User: The target is the ATP synthase epsilon chain from Hyphomicrobiaceae, and the binder is a 63-residue minibinder. Both the structures and the binding effects discussed here are computed, not measured, however plausible they look.
Target sequence: MAEFSFELVSPERVLMSESVEHVVLPGSEGLLGVLSGHSPAVVTLKPGVISVLSGSTVKRKIYVRGGFAEINPETVTVLAEHAVDTEAADKDAISSELSVAEEDLADASDDDARYIAQSAIDALKSL
Starting binder sequence: MEEELEELIKKLDDEGQEQFRRIAKKVFEHLKHSDDSEEEERSFEMLMRIAKKMLEQQERRNQ

Folding the sequences together gives this model.
């Protein structure tokens, strides 16, 4: 249907810039579906998977950790500390991120840190 | 708080400054309307971590 601009910015300067129909973001308060014309918003992301959809079909999944999404009617921009495009069959990157998340869980000193680490583990295992 | 982040952003190249500054500005505008000081602190710390990592990667590329 109607498309909007989706951009992903990370420290590696790996930019994803595509025209898309629908994205689902792992917001800190829950999954957020975004279509063209979505009202302006800024959303804090929890560790999770960004899904890019066409109709009901998931076309791409990107794991992100530590980020924000800027939502406007014609654009969505994600700024993230870490991002892994899972469609590129980067299985070693997924395993590496899972190891980091498991270490973070083992090192967690409070409930917030444990929740964040477990969220990352759950997301990575769902891939 | 905003001043410290702005100093980091100024050290990024033009592409990094443009992308980061736009998002950071909107995050801070959102936080001005929030009653949650913990969200404000966490959001600022996250933006600081991201900016520092972007600068670190930029400096690594320039070596």
């Amino acid at each position: 249907m109607a498309e909007f601009s989706f951009e992903l910015v990370s420290p590696e300067r790996v930019l994803m810039s595509e025209s898309v129909e629908h994205v689902v973001l792992p917001g800190s308060e829950g999954l957020l579906g975004v279509l063209s014309g979505h009202s302006p918003a800024v959303v804090t992301l929890k560790p999770g998977v960004i899904s890019v959809l066409s109709g009901s079909t998931v076309k791409r999944k990107i794991y992100v950790r530590g980020g924000f999404a800027e939502i406007n009617p014609e654009t969505v921009t994600v700024l993230a500390e870490h991002a892994v495009d899972t469609e590129a069959a980067d299985k070693d990157a997924i395993s590496s991120e899972l190891s980091v998340a498991e270490e973070d869980l083992a090192d967690a000193s409070d409930d917030d840190a444990r929740y964040i680490a477990q969220s990352a583990i759950d997301a990575l295992k769902s891939l | 708080m905003e001043e410290e982040l702005e100093e980091l952003i100024k050290k990024l190249d033009d592409e990094g400054q443009e992308q980061f500054r736009r998002i950071a500005k909107k995050v801070f505008e959102h936080l001005k309307h929030s009653d949650d000081s913990e969200e404000e602190e966490r959001s600022f710390e996250m933006l600081m971590r991201i900016a520092k990592k972007m600068l670190e990667q930029q400096e690594r590329r320039n070596q």
The starting design is the first reference. Position 20 is on the binder's helix 2. Should the F20V mutant be considered a downgrade from the reference?

Model: No, an upgrade: it is predicted to bind better, and F20V is carried forward. In the starting design, F20 lies against the target's L79. V20 is smaller and has only slight contact there, but two neighbours, I23 and I50, now reach the target's F68. In exchange, I23 loses T77 and K53 loses a hydrogen bond to the target's H82. A likely reading is that the smaller side chain lets its neighbours settle against F68, which is worth more than the phenylalanine's own contact.

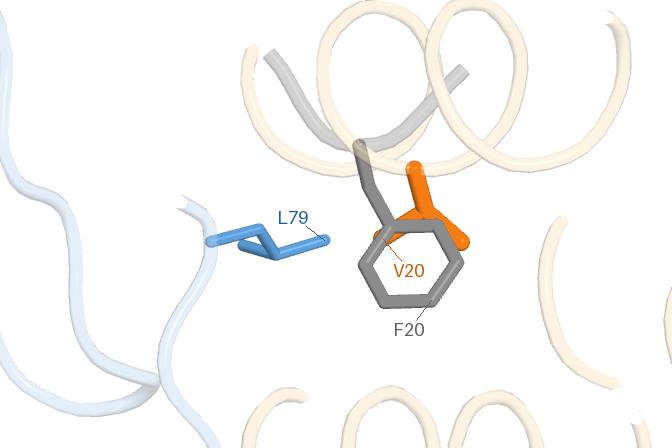
Close-up of F20V, with the old side chain in gray, the new one in orange and the target's L79 in blue. Dashes in these pictures mark polar contacts in a single prediction; the text goes by what most predictions agree on, which may be fewer bonds.

User: With F20V in the reference, the next change is A24M, also on helix 2. Weaker or stronger: the binder with A24M?

Model: Weaker, and by a large margin, according to the prediction. A24 has no lasting contact with the target, so no interaction is being replaced. With M24, the model cannot place the binder reliably, which leaves no new contacts to read. Methionine is much larger than alanine, and the added bulk may be what this position cannot take, though the contacts do not show where it would clash. The reference is unchanged.

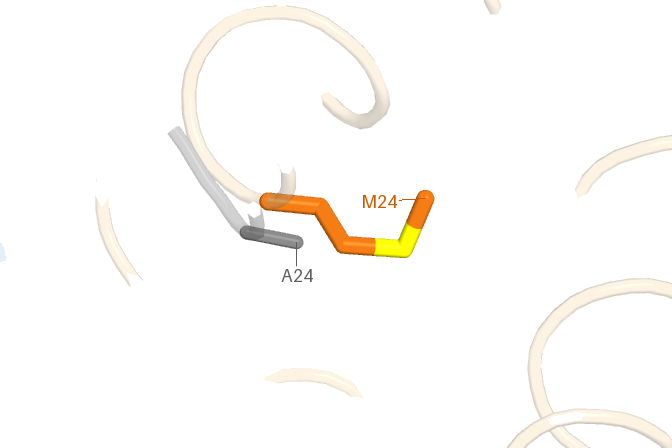
Close-up of A24M, where no target residue is close enough to be drawn.

User: Moving to helix 3, M46F swaps a flexible hydrophobic side chain for a flat aromatic one. Is binding to the target worse or better with M46F?

Model: Much worse, by prediction. M46 nestles against the target's G66, G67 and F68. Once phenylalanine takes its place, no trustworthy docked arrangement comes out. Both side chains are hydrophobic, so greasiness is not the issue; the rigid ring probably fits this spot less well than methionine's flexible chain. The reference keeps M46.

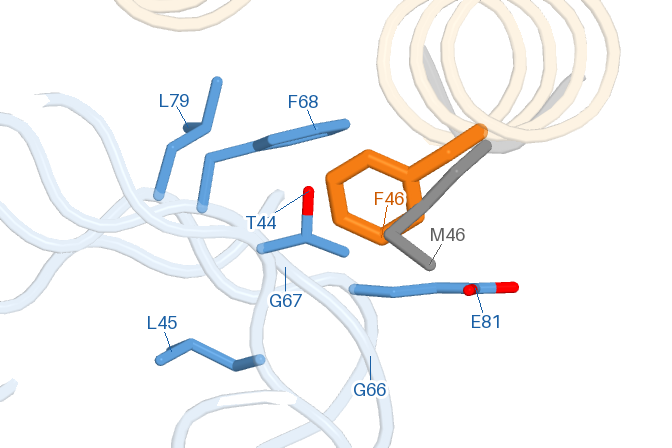
Close-up of M46F laid onto the earlier design's pose, with G66, G67 and F68 among the target residues drawn.

User: Next door on helix 3 is L47. Should the L47A mutant be considered a downgrade from the reference?

Model: Yes, a steep one in the predictions. L47 sits against the target's F68, and cutting it back to alanine leaves a complex the model cannot resolve with any confidence. Alanine is still nonpolar but far smaller, so the probable loss is hydrophobic surface facing F68. The reference stays as it was.

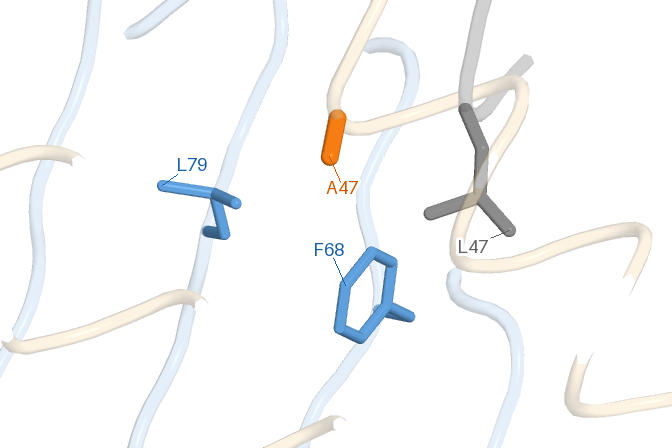
Close-up of L47A, with the target's F68 and L79 drawn.

User: Further along helix 3, M54I trades one hydrophobic side chain for another. Weaker or stronger: the binder with M54I?

Model: Weaker, with a large predicted drop. M54 rests on the target's P11, in a loop. For I54, the model offers no dependable placement, so its contacts are unknown. Isoleucine is as greasy as methionine but shorter and branched, which suggests that reach or shape matters here as well as hydrophobicity. M54 remains in the reference.

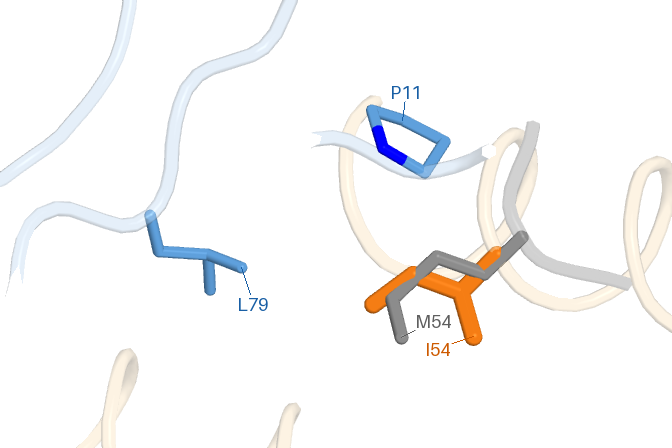
Close-up of M54I laid onto the earlier design's pose, with the target's P11 and L79 drawn.

User: E39 is near the start of helix 3. Is binding to the target worse or better with E39A?

Model: Worse, and far worse as modelled. E39 only grazes the target's T44, yet with A39 the predicted complex loses its definition. The change removes a negative charge and most of the side chain, but so slight a contact does not account for so large a fall. The cause is best left open. E39 stays.

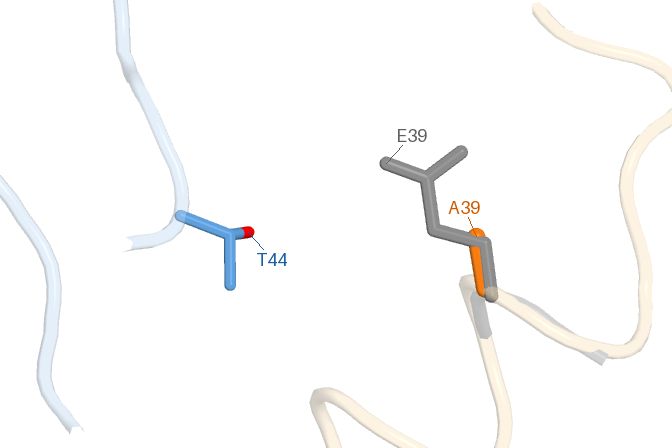
Close-up of E39A laid onto the earlier design's pose, with the target's T44 drawn.

User: In the reference, I50 on helix 3 touches the target's F68, L79 and E81. Should the I50M mutant be considered a downgrade?

Model: Yes, a severe one by prediction. I50 covers three target residues at once, and M50 yields no binding arrangement the model stands behind. Methionine is also hydrophobic, but longer and unbranched, so a compact, branched side chain may simply suit this place better. The reference retains I50.

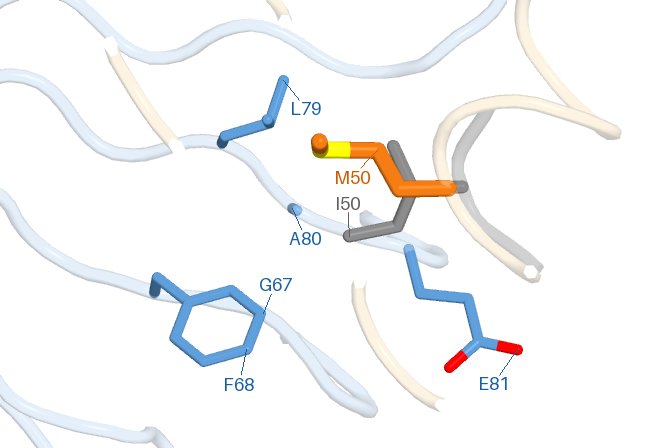
Close-up of I50M laid onto the earlier design's pose, with the target's G67, F68, L79, A80 and E81 drawn.

User: Back on helix 2, R21V replaces a long, charged side chain with a small hydrophobic one. Weaker or stronger: the binder with R21V?

Model: Weaker, by a plain but not drastic predicted margin. Neither R21 nor V21 holds any lasting contact with the target. The visible loss is elsewhere: H30, further along the same helix, gives up its contact with the target's V42. How position 21 would cause that is not clear from the contacts. What can be said is that a hydrophobic side chain gains nothing where there is no target surface to meet. R21 is kept.

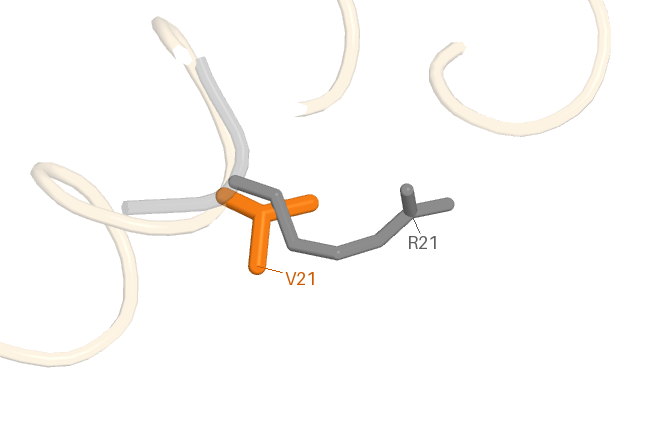
Close-up of R21V, where no target residue is close enough to be drawn.

User: Position 50 can also be given a positive charge. Is binding to the target worse or better with I50K?

Model: Worse, by a plain predicted margin. Unlike I50M, this mutant does get a readable pose, but a different one. K50 forms a salt bridge with the target's E7 and both touches and hydrogen-bonds to T77. The isoleucine's contacts with F68, L79 and E81 are gone. The new polar contacts probably do not repay the lost hydrophobic ones, although the shift in pose makes a residue-by-residue comparison uncertain. I50 stays in the reference.

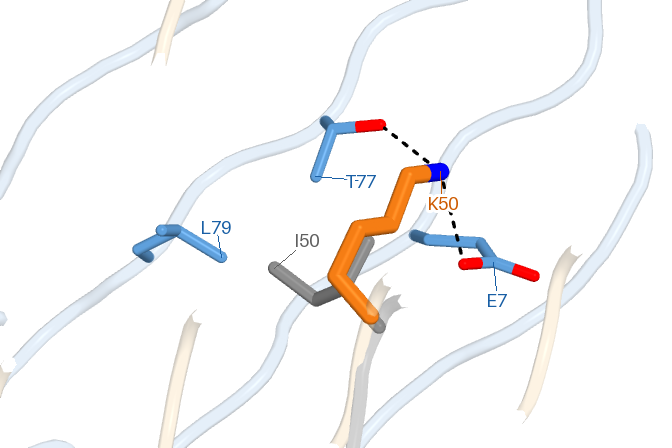
Close-up of I50K, with the old binder laid onto the new pose and the target's E7, T77 and L79 drawn.

User: G16 is at the start of helix 2. Should the G16Q mutant be considered a downgrade from the reference?

Model: No, an upgrade: the predicted binding is better, and G16Q joins F20V in the reference. Neither G16 nor Q16 makes a lasting contact with the target, so the benefit appears to be indirect. Nearby, Q19 gains a hydrogen bond to the target's E7, V20 now rests properly on L79, and I23 reaches E70 while letting go of F68. The contacts show what improves along helix 2, but not how position 16 brings it about.

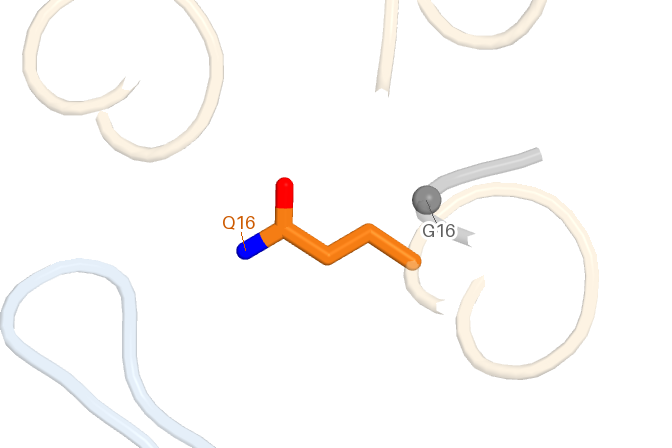
Close-up of G16Q, where no target residue is close enough to be drawn.

User: From this new reference, S43A removes only a hydroxyl group, on helix 3. Weaker or stronger: the binder with S43A?

Model: Weaker, and strongly so in the prediction. This is a puzzling case. S43 lies against the target's F68, and A43 still does. The mutant even adds contacts: the binder's D13 pairs with the target's R13, and M54 touches V9 and S10. The one listed loss is I23's contact with E70, which seems too little to explain the size of the drop. The serine's polarity may matter, but the contacts do not show how. S43 stays.

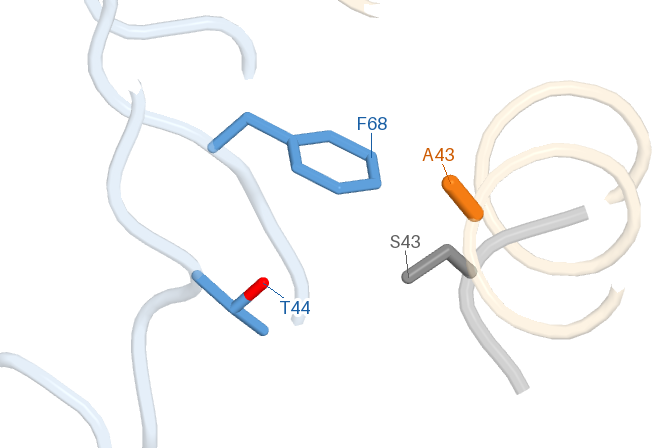
Close-up of S43A, with the target's T44 and F68 drawn.

User: L47 can also be made acidic. Is binding to the target worse or better with L47D?

Model: Worse, by a wide predicted margin. L47 meets the target's F68, and with D47 the model finds no arrangement it can support. Aspartate is smaller than leucine and negatively charged, so it most likely offers an aromatic ring nothing to replace the lost hydrophobic contact. L47 is retained.

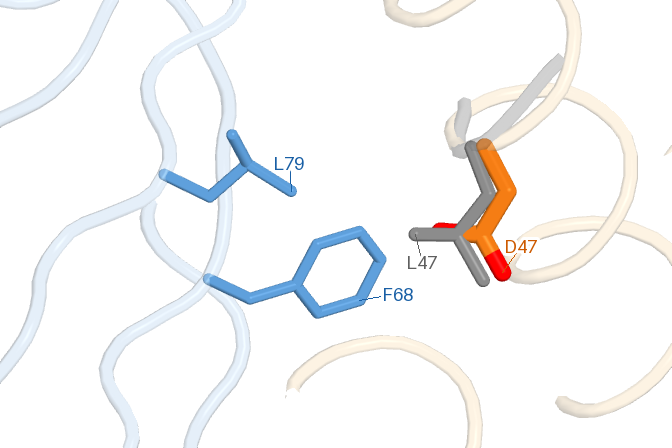
Close-up of L47D laid onto the earlier design's pose, with the target's F68 and L79 drawn.

User: L47V is a much gentler change, keeping a branched hydrophobic side chain. Should this mutant be considered a downgrade from the reference?

Model: Yes, and still a large one as predicted. V47 keeps its contact with the target's F68, and other residues gain: M54 touches V9 and S10, and R61 touches the target's R13. I23 loses E70. Contact with F68 is therefore not enough in itself. Valine is slightly smaller than leucine, which may leave that contact poorer, but the contact list alone does not explain so big a fall. The reference is unchanged.

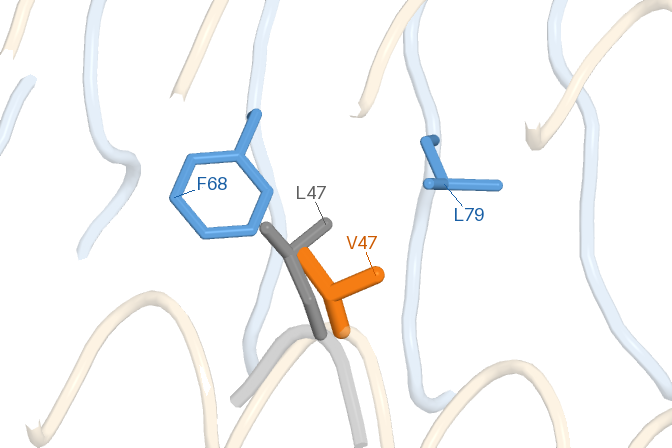
Close-up of L47V, with the target's F68 and L79 drawn.

User: K53, on helix 3, touches the target's P11 and E81 and forms a salt bridge with E81. Weaker or stronger: the binder with K53I?

Model: Weaker, with a large drop predicted. I53 leaves the model without a convincing pose. Isoleucine could still offer a greasy surface to P11, but it has no charge with which to answer E81. Losing that pairing is the likeliest reason for the fall. K53 stays.

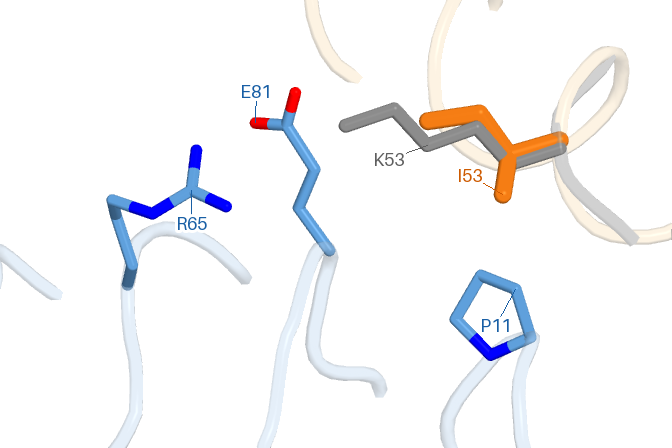
Close-up of K53I laid onto the earlier design's pose, with the target's P11, R65 and E81 drawn.

User: L47Y goes the other way in size, placing an aromatic ring opposite F68. Is binding to the target worse or better with L47Y?

Model: Worse, again by a large predicted margin. Where L47 sits against the target's F68, Y47 gives no complex the model is sure of. Tyrosine could in principle meet another aromatic residue well, but it is bulkier than leucine and carries a polar hydroxyl, and there is probably no room for it here. L47 remains.

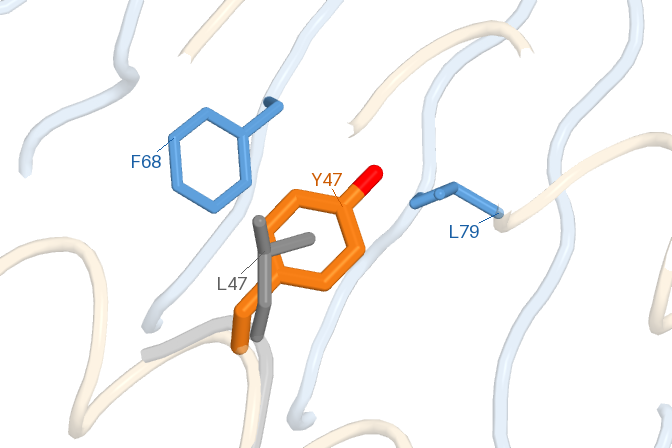
Close-up of L47Y, with the target's F68 and L79 drawn.

User: I50V takes just one carbon off the side chain. Should this mutant be considered a downgrade from the reference?

Model: Yes, a major one in the predictions. I50 spans the target's F68, L79 and E81, and the V50 mutant has no reliably predicted pose. Valine keeps the branching and the hydrophobic character, so the missing piece is size: it may be a little too short to cover all three. I50 is kept.

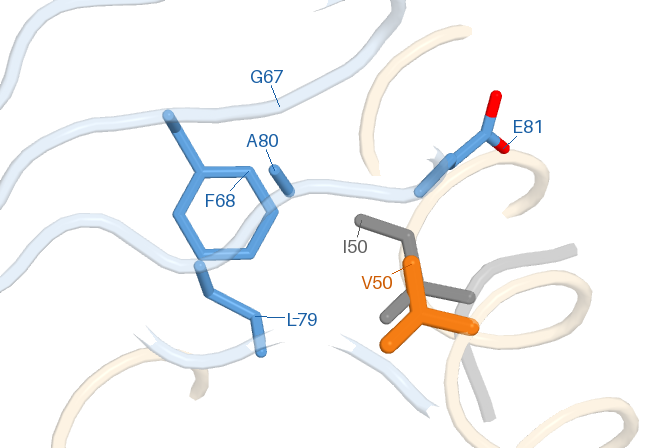
Close-up of I50V, with the target's G67, F68, L79, A80 and E81 drawn.

User: Q19, on helix 2, hydrogen-bonds to the target's E7 in the reference. Weaker or stronger: the binder with Q19R?

Model: Stronger, by a large predicted margin, so Q19R is carried forward alongside F20V and G16Q. R19 replaces the neutral glutamine's hydrogen bond with a salt bridge to E7, and it also lies against E7 and V9. I23 regains its contact with the target's F68. Opposite charges meeting at E7 are the natural explanation, perhaps helped by I23.

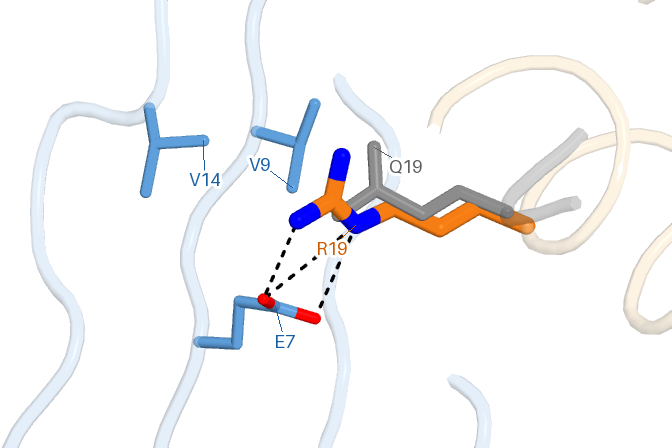
Close-up of Q19R, with the target's E7, V9 and V14 drawn.

User: M46F can now be tried in this new reference, which has G16Q and Q19R as well as F20V. Is binding to the target worse or better with M46F?

Model: Worse, and far worse by prediction, as it was in the earlier background. M46 still sits against the target's G66, G67 and F68, and F46 once more leaves the model without a settled pose. The improved helix 2 does not make up for the change, which fits the idea that a stiff ring is a poor match here. M46 stays.

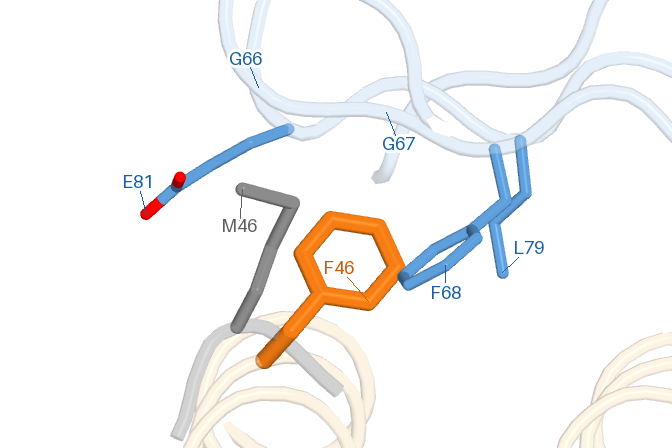
Close-up of M46F in the later reference, with the target's G66, G67, F68, L79 and E81 drawn.

User: Which design is the best at the end, and how does it compare with the start?

Model: The best is the reference carrying F20V/G16Q/Q19R. It is predicted to bind far better than the starting design, and its modelled interface is a confident one.
Final binder sequence: MEEELEELIKKLDDEQQERVRRIAKKVFEHLKHSDDSEEEERSFEMLMRIAKKMLEQQERRNQ

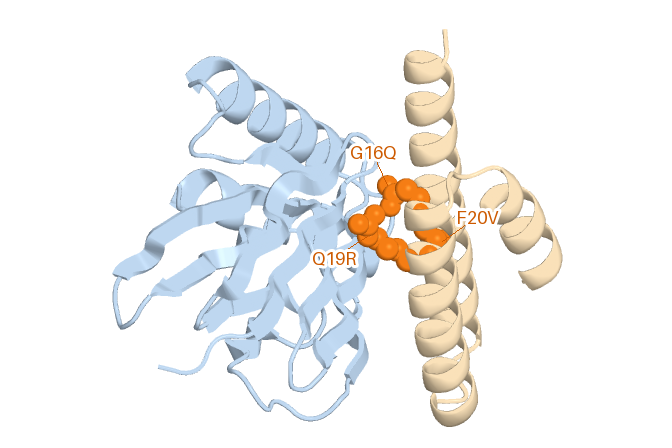
The whole final complex, with the target in pale blue, the binder in pale orange and the side chains that differ from the start as orange spheres.

User: What, then, does this target want from a binder?

Model: The predictions favor a hydrophobic core flanked by positive charges, carried by two helices.

The core centers on the target's F68 and L79. From helix 2, V20 meets L79, I23 meets both, and V27 meets F68. From helix 3, L47 meets F68, I50 covers F68, L79, A80 and E81, and M46 fills the space by G66, G67 and F68. M54 extends the greasy surface to P11 and L79. These helix 3 positions are exacting: every replacement tried at 46, 47, 50 and 54 is predicted to be worse, even when hydrophobic. Keep methionine at 46 and 54, leucine at 47 and isoleucine at 50. At position 20, by contrast, the smaller valine is favored over phenylalanine.

The charges answer acidic residues on the target. R19 pairs with E7, R22 and K26 with E70, and R49 and K53 with E81. The trials support a positive charge at 19 and 53. For R22, K26 and R49, which were never varied, the case rests on their modelled contacts alone. A charge should not displace the core, however: I50K finds a salt bridge and is still predicted to bind less well.

At the edges, H30 sits by V42, Q57 by P11 and E12, and R61 hydrogen-bonds to the backbone of E12. These are untested too.

Some positions matter without touching the target much. The predictions favor glutamine over glycine at 16, and disfavor methionine at 24 and valine at 21. Alanine at 39 or 43 is also predicted to be costly, for reasons the contacts do not reveal, so E39 and S43 are best left alone.